Mutating an antibody Fv against a DUF5783 family protein

Target, a DUF5783 family protein from Halomicroarcula laminariae: MTDFDPEQFEDKYANYFPQLQKAYQQAFEVMNDRYDSELVHAIDQQILNESEPFYDDDQGFYVELPESPVDRLTAIIVDDEKLSTVLEEYVGQIETELHDIFGVER

Starting Fv, with VH and VL each numbered sequentially: VH: EVQLVESGGGLVQPGGSLRLSCAASGFTFKRNVAHWVRQAPGKGLEWVASIILKEQPAYYADSVKGRFTISADTSKNTAYLQMNSLRAEDTAVYYCARRRLRVSGDSYLKYWGQGTLVTVSS VL: DIQMTQSPSSLSASVGDRVTITCRASQSIGDALAWYQQKPGKAPKLLIYSADILESGVPSRFSGSRSGTDFTLTISSLQPEDFATYYCQQNFYFWLTFGEGTKVEIK

Structure prediction before any mutation:
Amino acid sequence: MTDFDPEQFEDKYANYFPQLQKAYQQAFEVMNDRYDSELVHAIDQQILNESEPFYDDDQGFYVELPESPVDRLTAIIVDDEKLSTVLEEYVGQIETELHDIFGVER
Amino acid sequence: EVQLVESGGGLVQPGGSLRLSCAASGFTFKRNVAHWVRQAPGKGLEWVASIILKEQPAYYADSVKGRFTISADTSKNTAYLQMNSLRAEDTAVYYCARRRLRVSGDSYLKYWGQGTLVTVSS
Amino acid sequence: DIQMTQSPSSLSASVGDRVTITCRASQSIGDALAWYQQKPGKAPKLLIYSADILESGVPSRFSGSRSGTDFTLTISSLQPEDFATYYCQQNFYFWLTFGEGTKVEIK
Repeated sequence: MTDFDPEQFEDKYANYFPQLQKAYQQAFEVMNDRYDSELVHAIDQQILNESEPFYDDDQGFYVELPESPVDRLTAIIVDDEKLSTVLEEYVGQIETELHDIFGVER
Repeated sequence: EVQLVESGGGLVQPGGSLRLSCAASGFTFKRNVAHWVRQAPGKGLEWVASIILKEQPAYYADSVKGRFTISADTSKNTAYLQMNSLRAEDTAVYYCARRRLRVSGDSYLKYWGQGTLVTVSS
Repeated sequence: DIQMTQSPSSLSASVGDRVTITCRASQSIGDALAWYQQKPGKAPKLLIYSADILESGVPSRFSGSRSGTDFTLTISSLQPEDFATYYCQQNFYFWLTFGEGTKVEIK
């Protein structure tokens, strides 16, 4: 657990890069155990590599996705509804890992 | 194919200035990081400065703080290094290296330019 | 900040030799370490990332390993094209830290 300072998160890559990396890695491991590995890798590499973690005092941590995230997946053929469901779960898992790592209540 | 092209090196007197450029082609990620890494003759690699192209926070090695300014034109996928108050010890080949800005995935330096030589001599 | 202590600074070896280069991080960085090869007049080339994963196109004679904060690059049977300088680099933090380099020369 890392002492979290919201003002330091404004420069998150200088101050918290290892923690951000850990959150994404731990979320990947959870999702990779839950779903098809090829699908989870494709989501990570084609969609989530353009995502951005943010923090808000009222909402806590949240992840912003790139525009048209479903359309970015080209490495594997998957039903759009399944992709949207798995992506939503994956984003939720990243947000959970961020709260846990930084010790922030939801 | 990703290509990085540095330019702007040359011979300059101590106290002078140079502006280096690092133009990228084939690099399709808007969230990427440009690093400048230098290598003095016969010496190892030394990190100089970094910038995140989209958000544009910049970071500097202590040896260049206050003298060098890194900047970027995100629309051209180009990073710049303005070098002021140059000293003999700044003589080096200056490499541009790029990686995607990632919170997951590829954080290592796969893409390097061929370097541009900066010589600071009276 | 993290300091990367690389050893040896140079070594002489013959084609076919097994070569081992070490790099020690001054604090824990997990597997966040890369190895680069640099030939004279050329930019560095990525060999290994995440401590032990070979970059695409890198020959299998190269391998990496980690024990705590100690990292090792091994060339199992040195080839003529492997005479170069090798650098480790931490990517645990956003900014870069390189080892001092190891020059591998022909005996």

All structures and outcomes here are computed predictions, and real binding may differ.

1. The parent, meaning the best design so far, is initially the starting Fv. Its VH Tyr59, in CDR-H2, hydrogen-bonds to target Asp11 and rests against Ala14. With VH Tyr59→Phe, would the predicted complex be more or less stable? Less stable, so the parent stays. The mutant has no reliable placement on the target. Phenylalanine lacks only the hydroxyl, suggesting that the bond to Asp11 helps hold this parent in place.

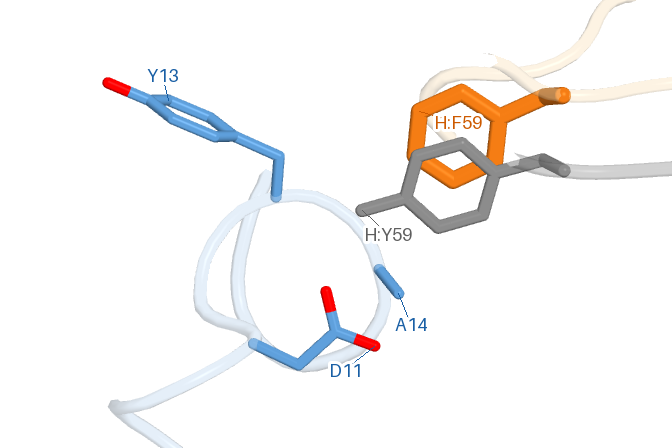
VH Tyr59→Phe near target Asp11, Tyr13 and Ala14, with the old side chain gray, the new one orange and the target blue. Throughout, dashed lines are the polar contacts of just the one model drawn; the description keeps to bonds found in a majority of the models.

2. VH Arg31, in CDR-H1, lies against target Glu50 and Glu52, hydrogen-bonding to the former's backbone and forming a salt bridge with the latter. Is VH Arg31→Gln a predicted improvement? No, it is a large step backward, and the docking becomes uncertain. The starting interface may lean heavily on these contacts, which the shorter, neutral glutamine cannot fully replace.

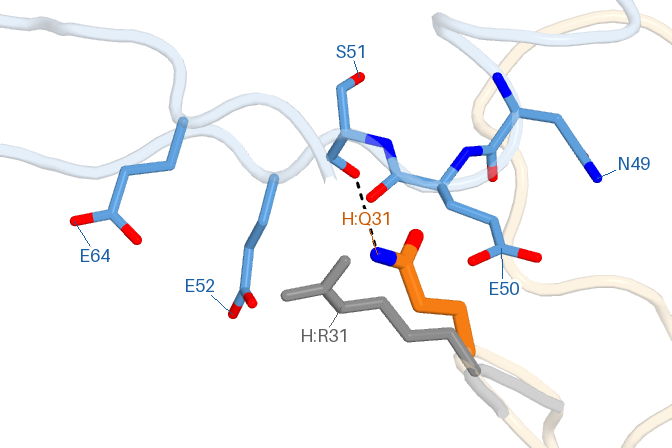
VH Arg31→Gln near target Asn49, Glu50, Ser51 and Glu52.

3. VL Trp95, in CDR-L3, packs against target Ala14. Is VL Trp95→Ile expected to improve, impair or maintain binding? It likely impairs it severely. No dependable binding arrangement emerges. Isoleucine is also hydrophobic, but may be too small to cover Ala14 or support the loop as the broad indole does.

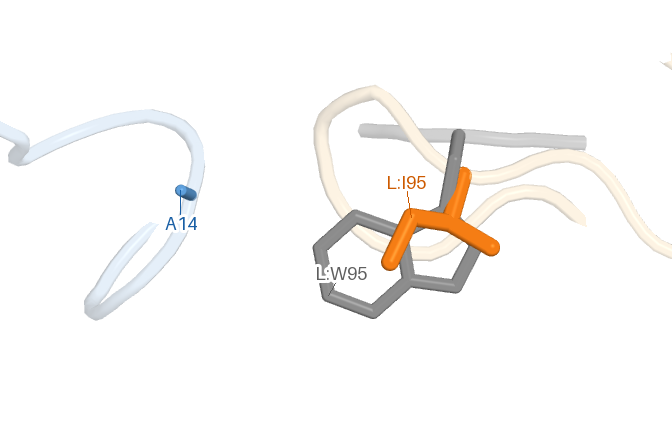
VL Trp95→Ile near target Ala14, overlaid on the parent's pose.

4. VH Arg102, in CDR-H3, only grazes target Phe17 and Gln21, while VL Trp95 meets Ala14. Say we introduce VH Arg102→Thr and VL Trp95→Pro: gain, loss or no real change in predicted binding? A large loss, with no trustworthy pose. Removing the tryptophan again is a plausible cause, but this mutant cannot separate the two mutations.

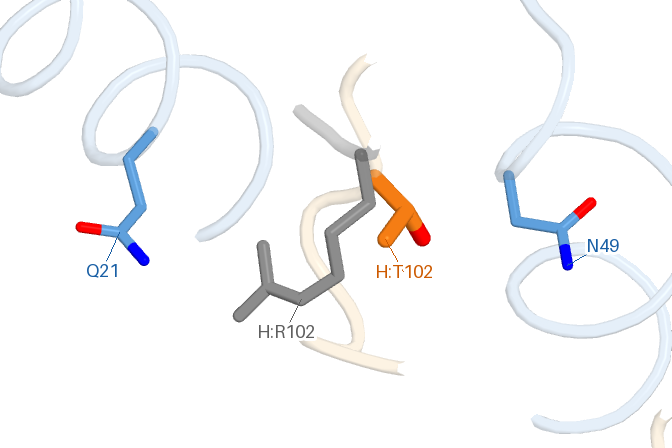
VH Arg102→Thr near target Gln21 and Asn49.

5. VL Phe94, in CDR-L3, sits against target Tyr13 and Phe17. Is VL Phe94→Thr neutral for predicted binding? No, it is strongly detrimental. The Fv no longer docks convincingly, probably because a small polar side chain cannot cover this aromatic patch on the target helix.

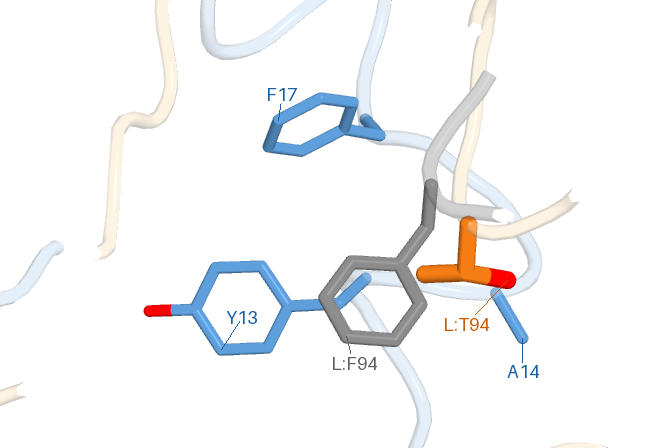
VL Phe94→Thr near target Tyr13, Ala14 and Phe17, overlaid on the parent's pose.

6. VH Arg102 brushes target Phe17 and Gln21, and VL Ile53, in CDR-L2, makes no lasting contact. Is VH Arg102→Thr with VL Ile53→Asn a predicted downgrade? No, an upgrade, and this mutant becomes the parent. VH Thr102 packs against target Asn49 and hydrogen-bonds to its backbone, while VL Asn53 remains out of contact. VH Arg100 gains a salt bridge to target Glu50, and VH Val103 reaches target Tyr13 and Phe17. The compact threonine may let CDR-H3 settle closer, although neither mutation is tested alone.

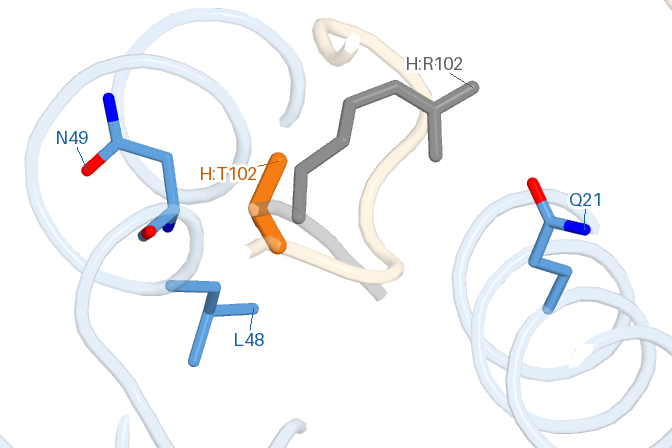
VH Arg102→Thr near target Gln21, Leu48 and Asn49.

7. VH Gly105, in CDR-H3, has no steady contact with the target. Would VH Gly105→Leu make the modelled complex more or less stable? More stable, and the leucine is carried forward. It packs against target Phe28 and Asp44, and its backbone hydrogen-bonds to Asp44. VH Glu55 also no longer sits close to the like-charged target Glu52. Leucine probably helps by covering hydrophobic surface that glycine left bare.

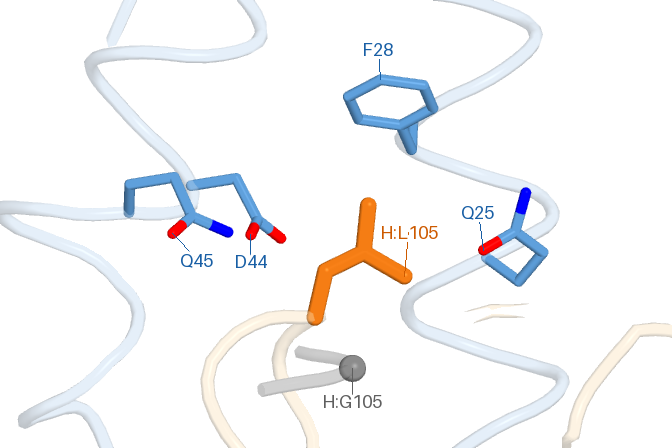
VH Gly105→Leu near target Gln25, Phe28, Asp44 and Gln45.

8. In CDR-H3, VH Arg99 skims target Phe17 and VH Ser104 packs against target Leu48. Does VH Arg99→Met with VH Ser104→Phe improve on the parent's predicted binding? No, it is a major step backward. The methionine makes no steady contact, and the phenylalanine meets target Gln25 instead. VH Val103 loses target Tyr13, and the hydrogen bonds from VH Leu105 and Asp106 to target Asp44 and Asn49 disappear. The bulky ring may displace the loop, though losing the arginine could also matter.

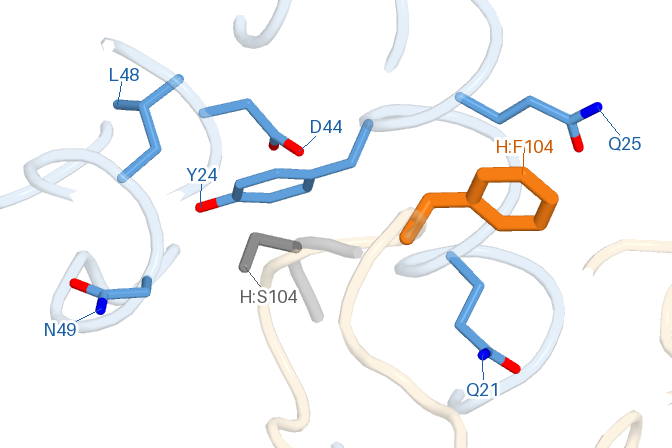
VH Ser104→Phe near target Tyr24, Gln25, Asp44 and Leu48.

9. VH Thr102 packs against target Asn49 and hydrogen-bonds to its backbone. Should VH Thr102→Ser improve, impair or maintain predicted binding? It likely impairs it. Serine still touches Asn49 but loses the hydrogen bond despite keeping a hydroxyl. Threonine's methyl group may hold that hydroxyl in the necessary orientation.

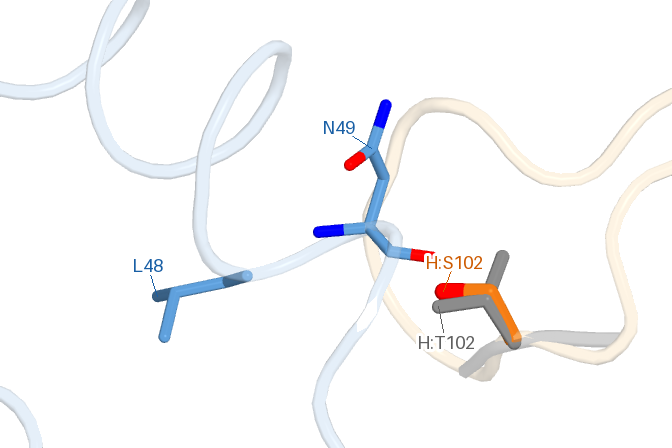
VH Thr102→Ser near target Leu48 and Asn49.

10. VH Val103 nestles among target Tyr13, Phe17, Leu20, Gln21 and Tyr24. Does VH Val103→Leu bring a gain, a loss or no real change in computed binding? No real change, so valine stays. Leucine keeps those contacts and adds target Pro53, while VH Ser104 trades target Leu48 for Asp44 and Asn49. This largely hydrophobic pocket appears to accept either side chain.

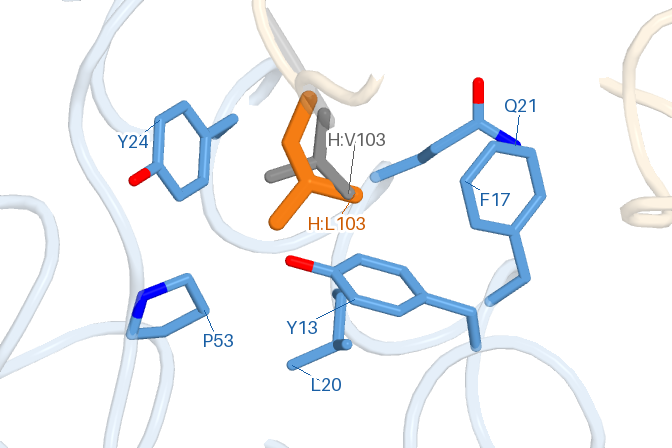
VH Val103→Leu among target Tyr13, Phe17, Leu20, Gln21, Tyr24 and Pro53.

11. VH Tyr59 hydrogen-bonds to target Asp11 and rests on Ala14, while VH Ser104 meets target Leu48. Is VH Tyr59→Leu with VH Ser104→Val expected to be neutral for binding? No, it is very detrimental. The Fv shifts, leaving the leucine only glancing off target Ala14 and the valine off Gln21, Tyr24 and Asp44. VH Arg31 gains packing against target Glu50, but VH Arg100 loses its salt bridge there and VH Thr102 leaves target Asn49. The missing tyrosine, crowding at VH 104, or both could be responsible.

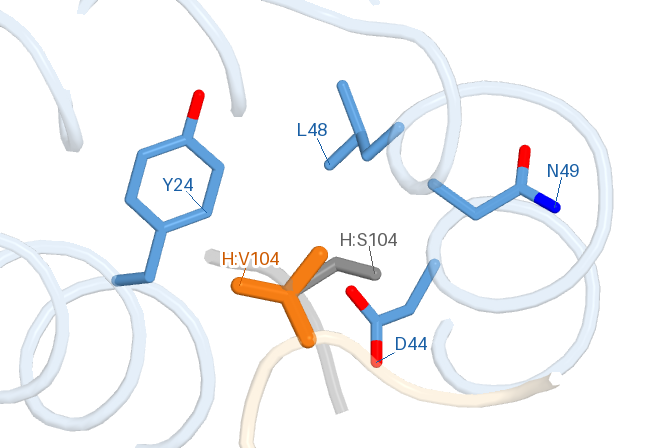
VH Ser104→Val near target Tyr24, Asp44, Leu48 and Asn49.

12. VH Arg31 now hydrogen-bonds to target Tyr13 and forms a salt bridge with Glu52. Should VH Arg31→Asn be considered a predicted downgrade? No, essentially a lateral move, and the parent is kept. Asparagine makes only faint contact with target Glu52. Given how poorly glutamine fared earlier, the remodelled CDR-H3 may have made this position less important, though the two amides are never compared in the same parent.

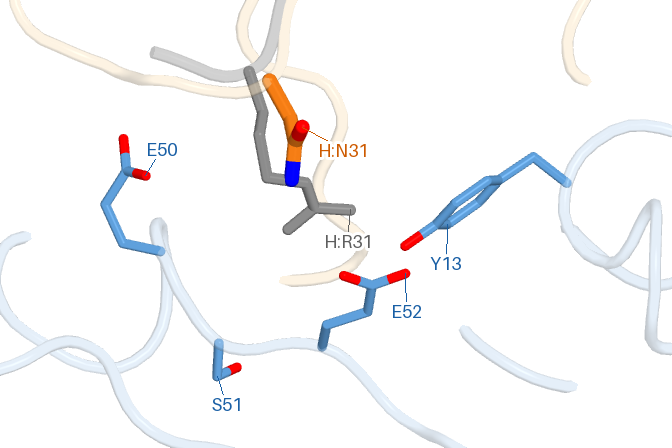
VH Arg31→Asn near target Tyr13, Glu50, Ser51 and Glu52.

13. VH Arg100, in CDR-H3, packs against target Asn49 and forms a salt bridge with Glu50, but lies near the like-charged target Arg72. Would the predicted complex be more or less stable with VH Arg100→Lys? Less stable. Lysine keeps the Asn49 contact and avoids Arg72, yet loses the salt bridge. Arginine's reach and broad guanidinium group seem to matter beyond charge alone.

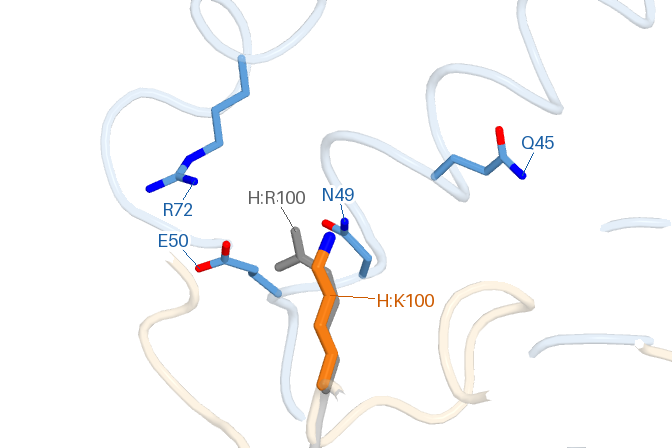
VH Arg100→Lys near target Gln45, Asn49, Glu50 and Arg72.

14. VH Leu105 packs against target Phe28 and Asp44, with a backbone hydrogen bond to Asp44. Is VH Leu105→Ile a predicted improvement? No, a step backward. Isoleucine keeps the packing and adds target Gln25, but the hydrogen bond goes. VH Asp106 loses target Asn49, VH Ser104 moves from target Leu48 to Asn49, and VH Glu55 again approaches target Glu52. Branching next to the backbone probably distorts the loop.

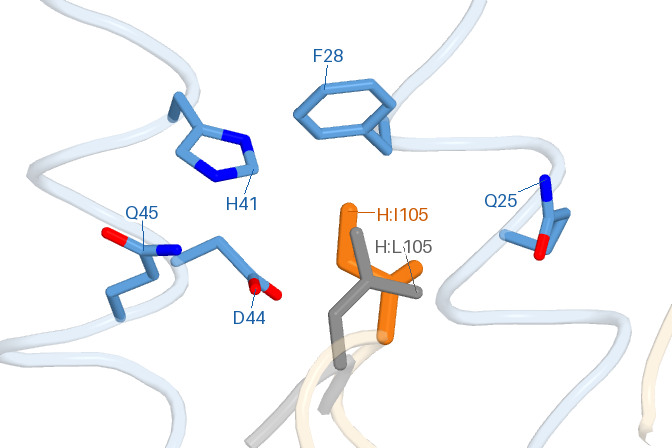
VH Leu105→Ile near target Gln25, Phe28, His41, Asp44 and Gln45.

15. VH Ser107, in CDR-H3, just reaches target Gln21, and VL Trp95 now only brushes target Ala14. Would VH Ser107→Tyr with VL Trp95→Ile improve, impair or maintain modelled binding? The pair likely impairs it. The tyrosine packs against and hydrogen-bonds to target Gln21, but the backbones of VL Asn91 and Phe92 lose their bonds to it, and the isoleucine has no lasting contact. Tyrosine may compete for Gln21, or CDR-L3 may need the tryptophan's support.

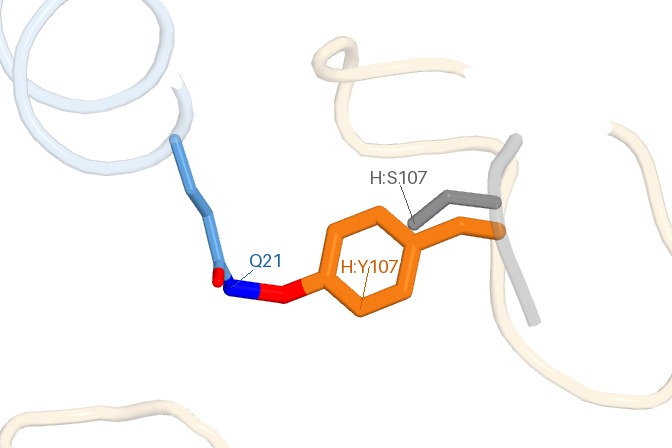
VH Ser107→Tyr near target Gln21.

16. VL Asp31, in CDR-L1, makes no consistent contact with the target. Does VL Asp31→Tyr give a predicted gain, loss or no real change? A gain, making this mutant the parent. The tyrosine only grazes target Gln25 and Glu29, while framework residue VL Tyr49 now packs against target Gln45. These modest contacts do not clearly explain the result, though removing a negative charge near Glu29 may help.

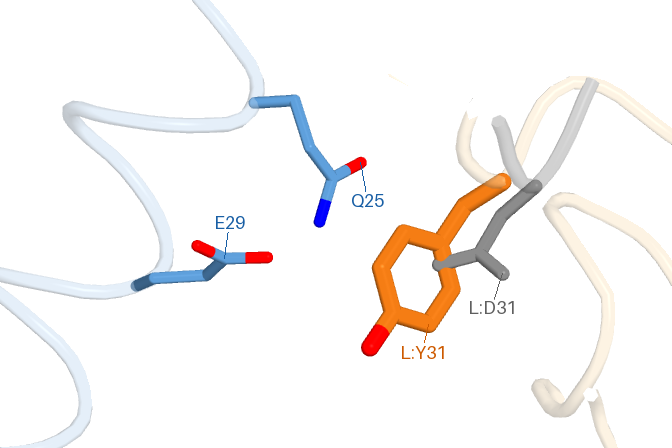
VL Asp31→Tyr near target Gln25 and Glu29.

17. VH Asp106, in CDR-H3, packs against target Gln45 and Asn49 and hydrogen-bonds to Asn49. Is VH Asp106→Gln neutral for computed binding? No, it is detrimental. Glutamine retains only Gln45, while VL Tyr49 loses that same target residue and VL Ser50 loses its hydrogen bond to target Gln25. The short carboxylate apparently suits Asn49 better than a longer amide does.

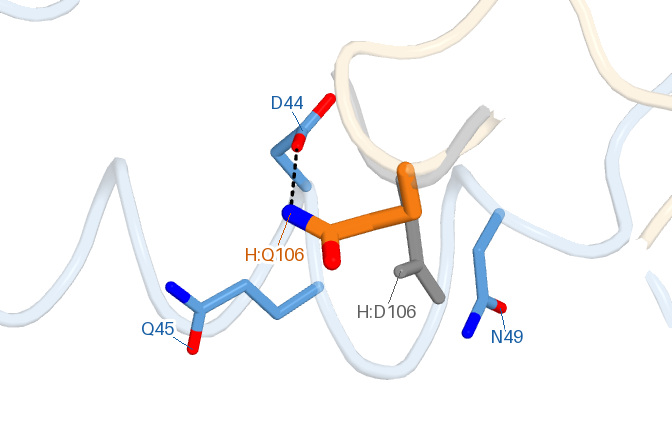
VH Asp106→Gln near target Asp44, Gln45 and Asn49.

18. VH Arg31 hydrogen-bonds to target Tyr13 and the Ser51 backbone, and both packs and pairs with Glu52. Is VH Arg31→Lys a predicted downgrade? No, it is on par, and arginine stays. Lysine keeps only the salt bridge. Together with the asparagine mutant, this suggests that the position is forgiving once CDR-H3 is well seated.

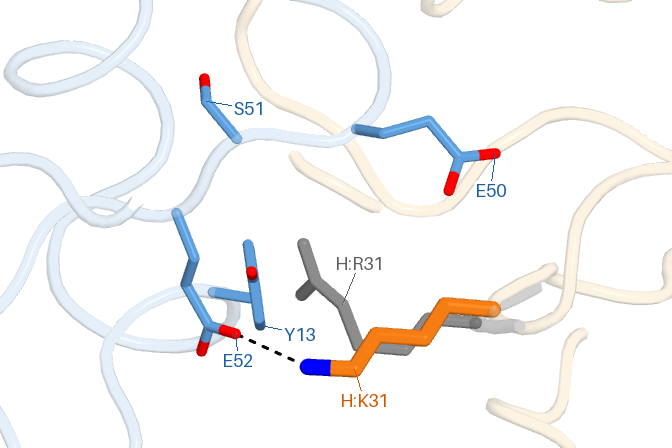
VH Arg31→Lys near target Tyr13, Glu50, Ser51 and Glu52.

The best design is mutant 16, carrying VH Arg102→Thr, VH Gly105→Leu, VL Asp31→Tyr and VL Ile53→Asn. It has a confidently modelled interface and is predicted to bind far better than the starting Fv.

Final sequence: VH: EVQLVESGGGLVQPGGSLRLSCAASGFTFKRNVAHWVRQAPGKGLEWVASIILKEQPAYYADSVKGRFTISADTSKNTAYLQMNSLRAEDTAVYYCARRRLTVSLDSYLKYWGQGTLVTVSS VL: DIQMTQSPSSLSASVGDRVTITCRASQSIGYALAWYQQKPGKAPKLLIYSADNLESGVPSRFSGSRSGTDFTLTISSLQPEDFATYYCQQNFYFWLTFGEGTKVEIK

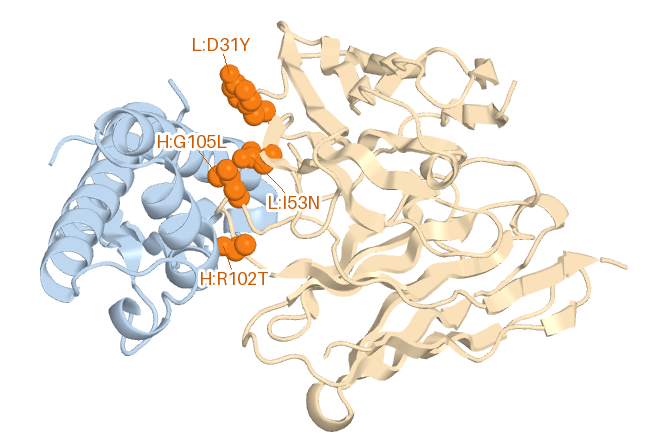
The final complex, with the target pale blue, the Fv pale orange and the mutated side chains as orange spheres.

The predictions favor a CDR-H3 fitted closely against the target's helices. They favor valine or leucine at VH 103 for the pocket around target Tyr13, Phe17 and Tyr24, and leucine at VH 105 for target Phe28 and Asp44. Around target Asn49 and Glu50, they prefer arginine at VH 100, threonine at VH 102 and aspartate at VH 106. Aromatic VL Phe94 and Trp95 and hydroxyl-bearing VH Tyr59 appear worth keeping near target Tyr13, Ala14 and Phe17, although the tryptophan's contact and the tyrosine's hydrogen bond do not persist in the final model. Tyrosine is preferred to aspartate at VL 31, while VH 31 tolerates asparagine or lysine in the improved designs.

The predictions argue against shrinking those aromatics and, less certainly, against enlarging VH Ser104 or disturbing the CDR-L3 backbone bonds to target Gln21. They also discourage seemingly conservative swaps in CDR-H3 that sacrifice a hydrogen bond or salt bridge to target Asp44, Asn49 or Glu50.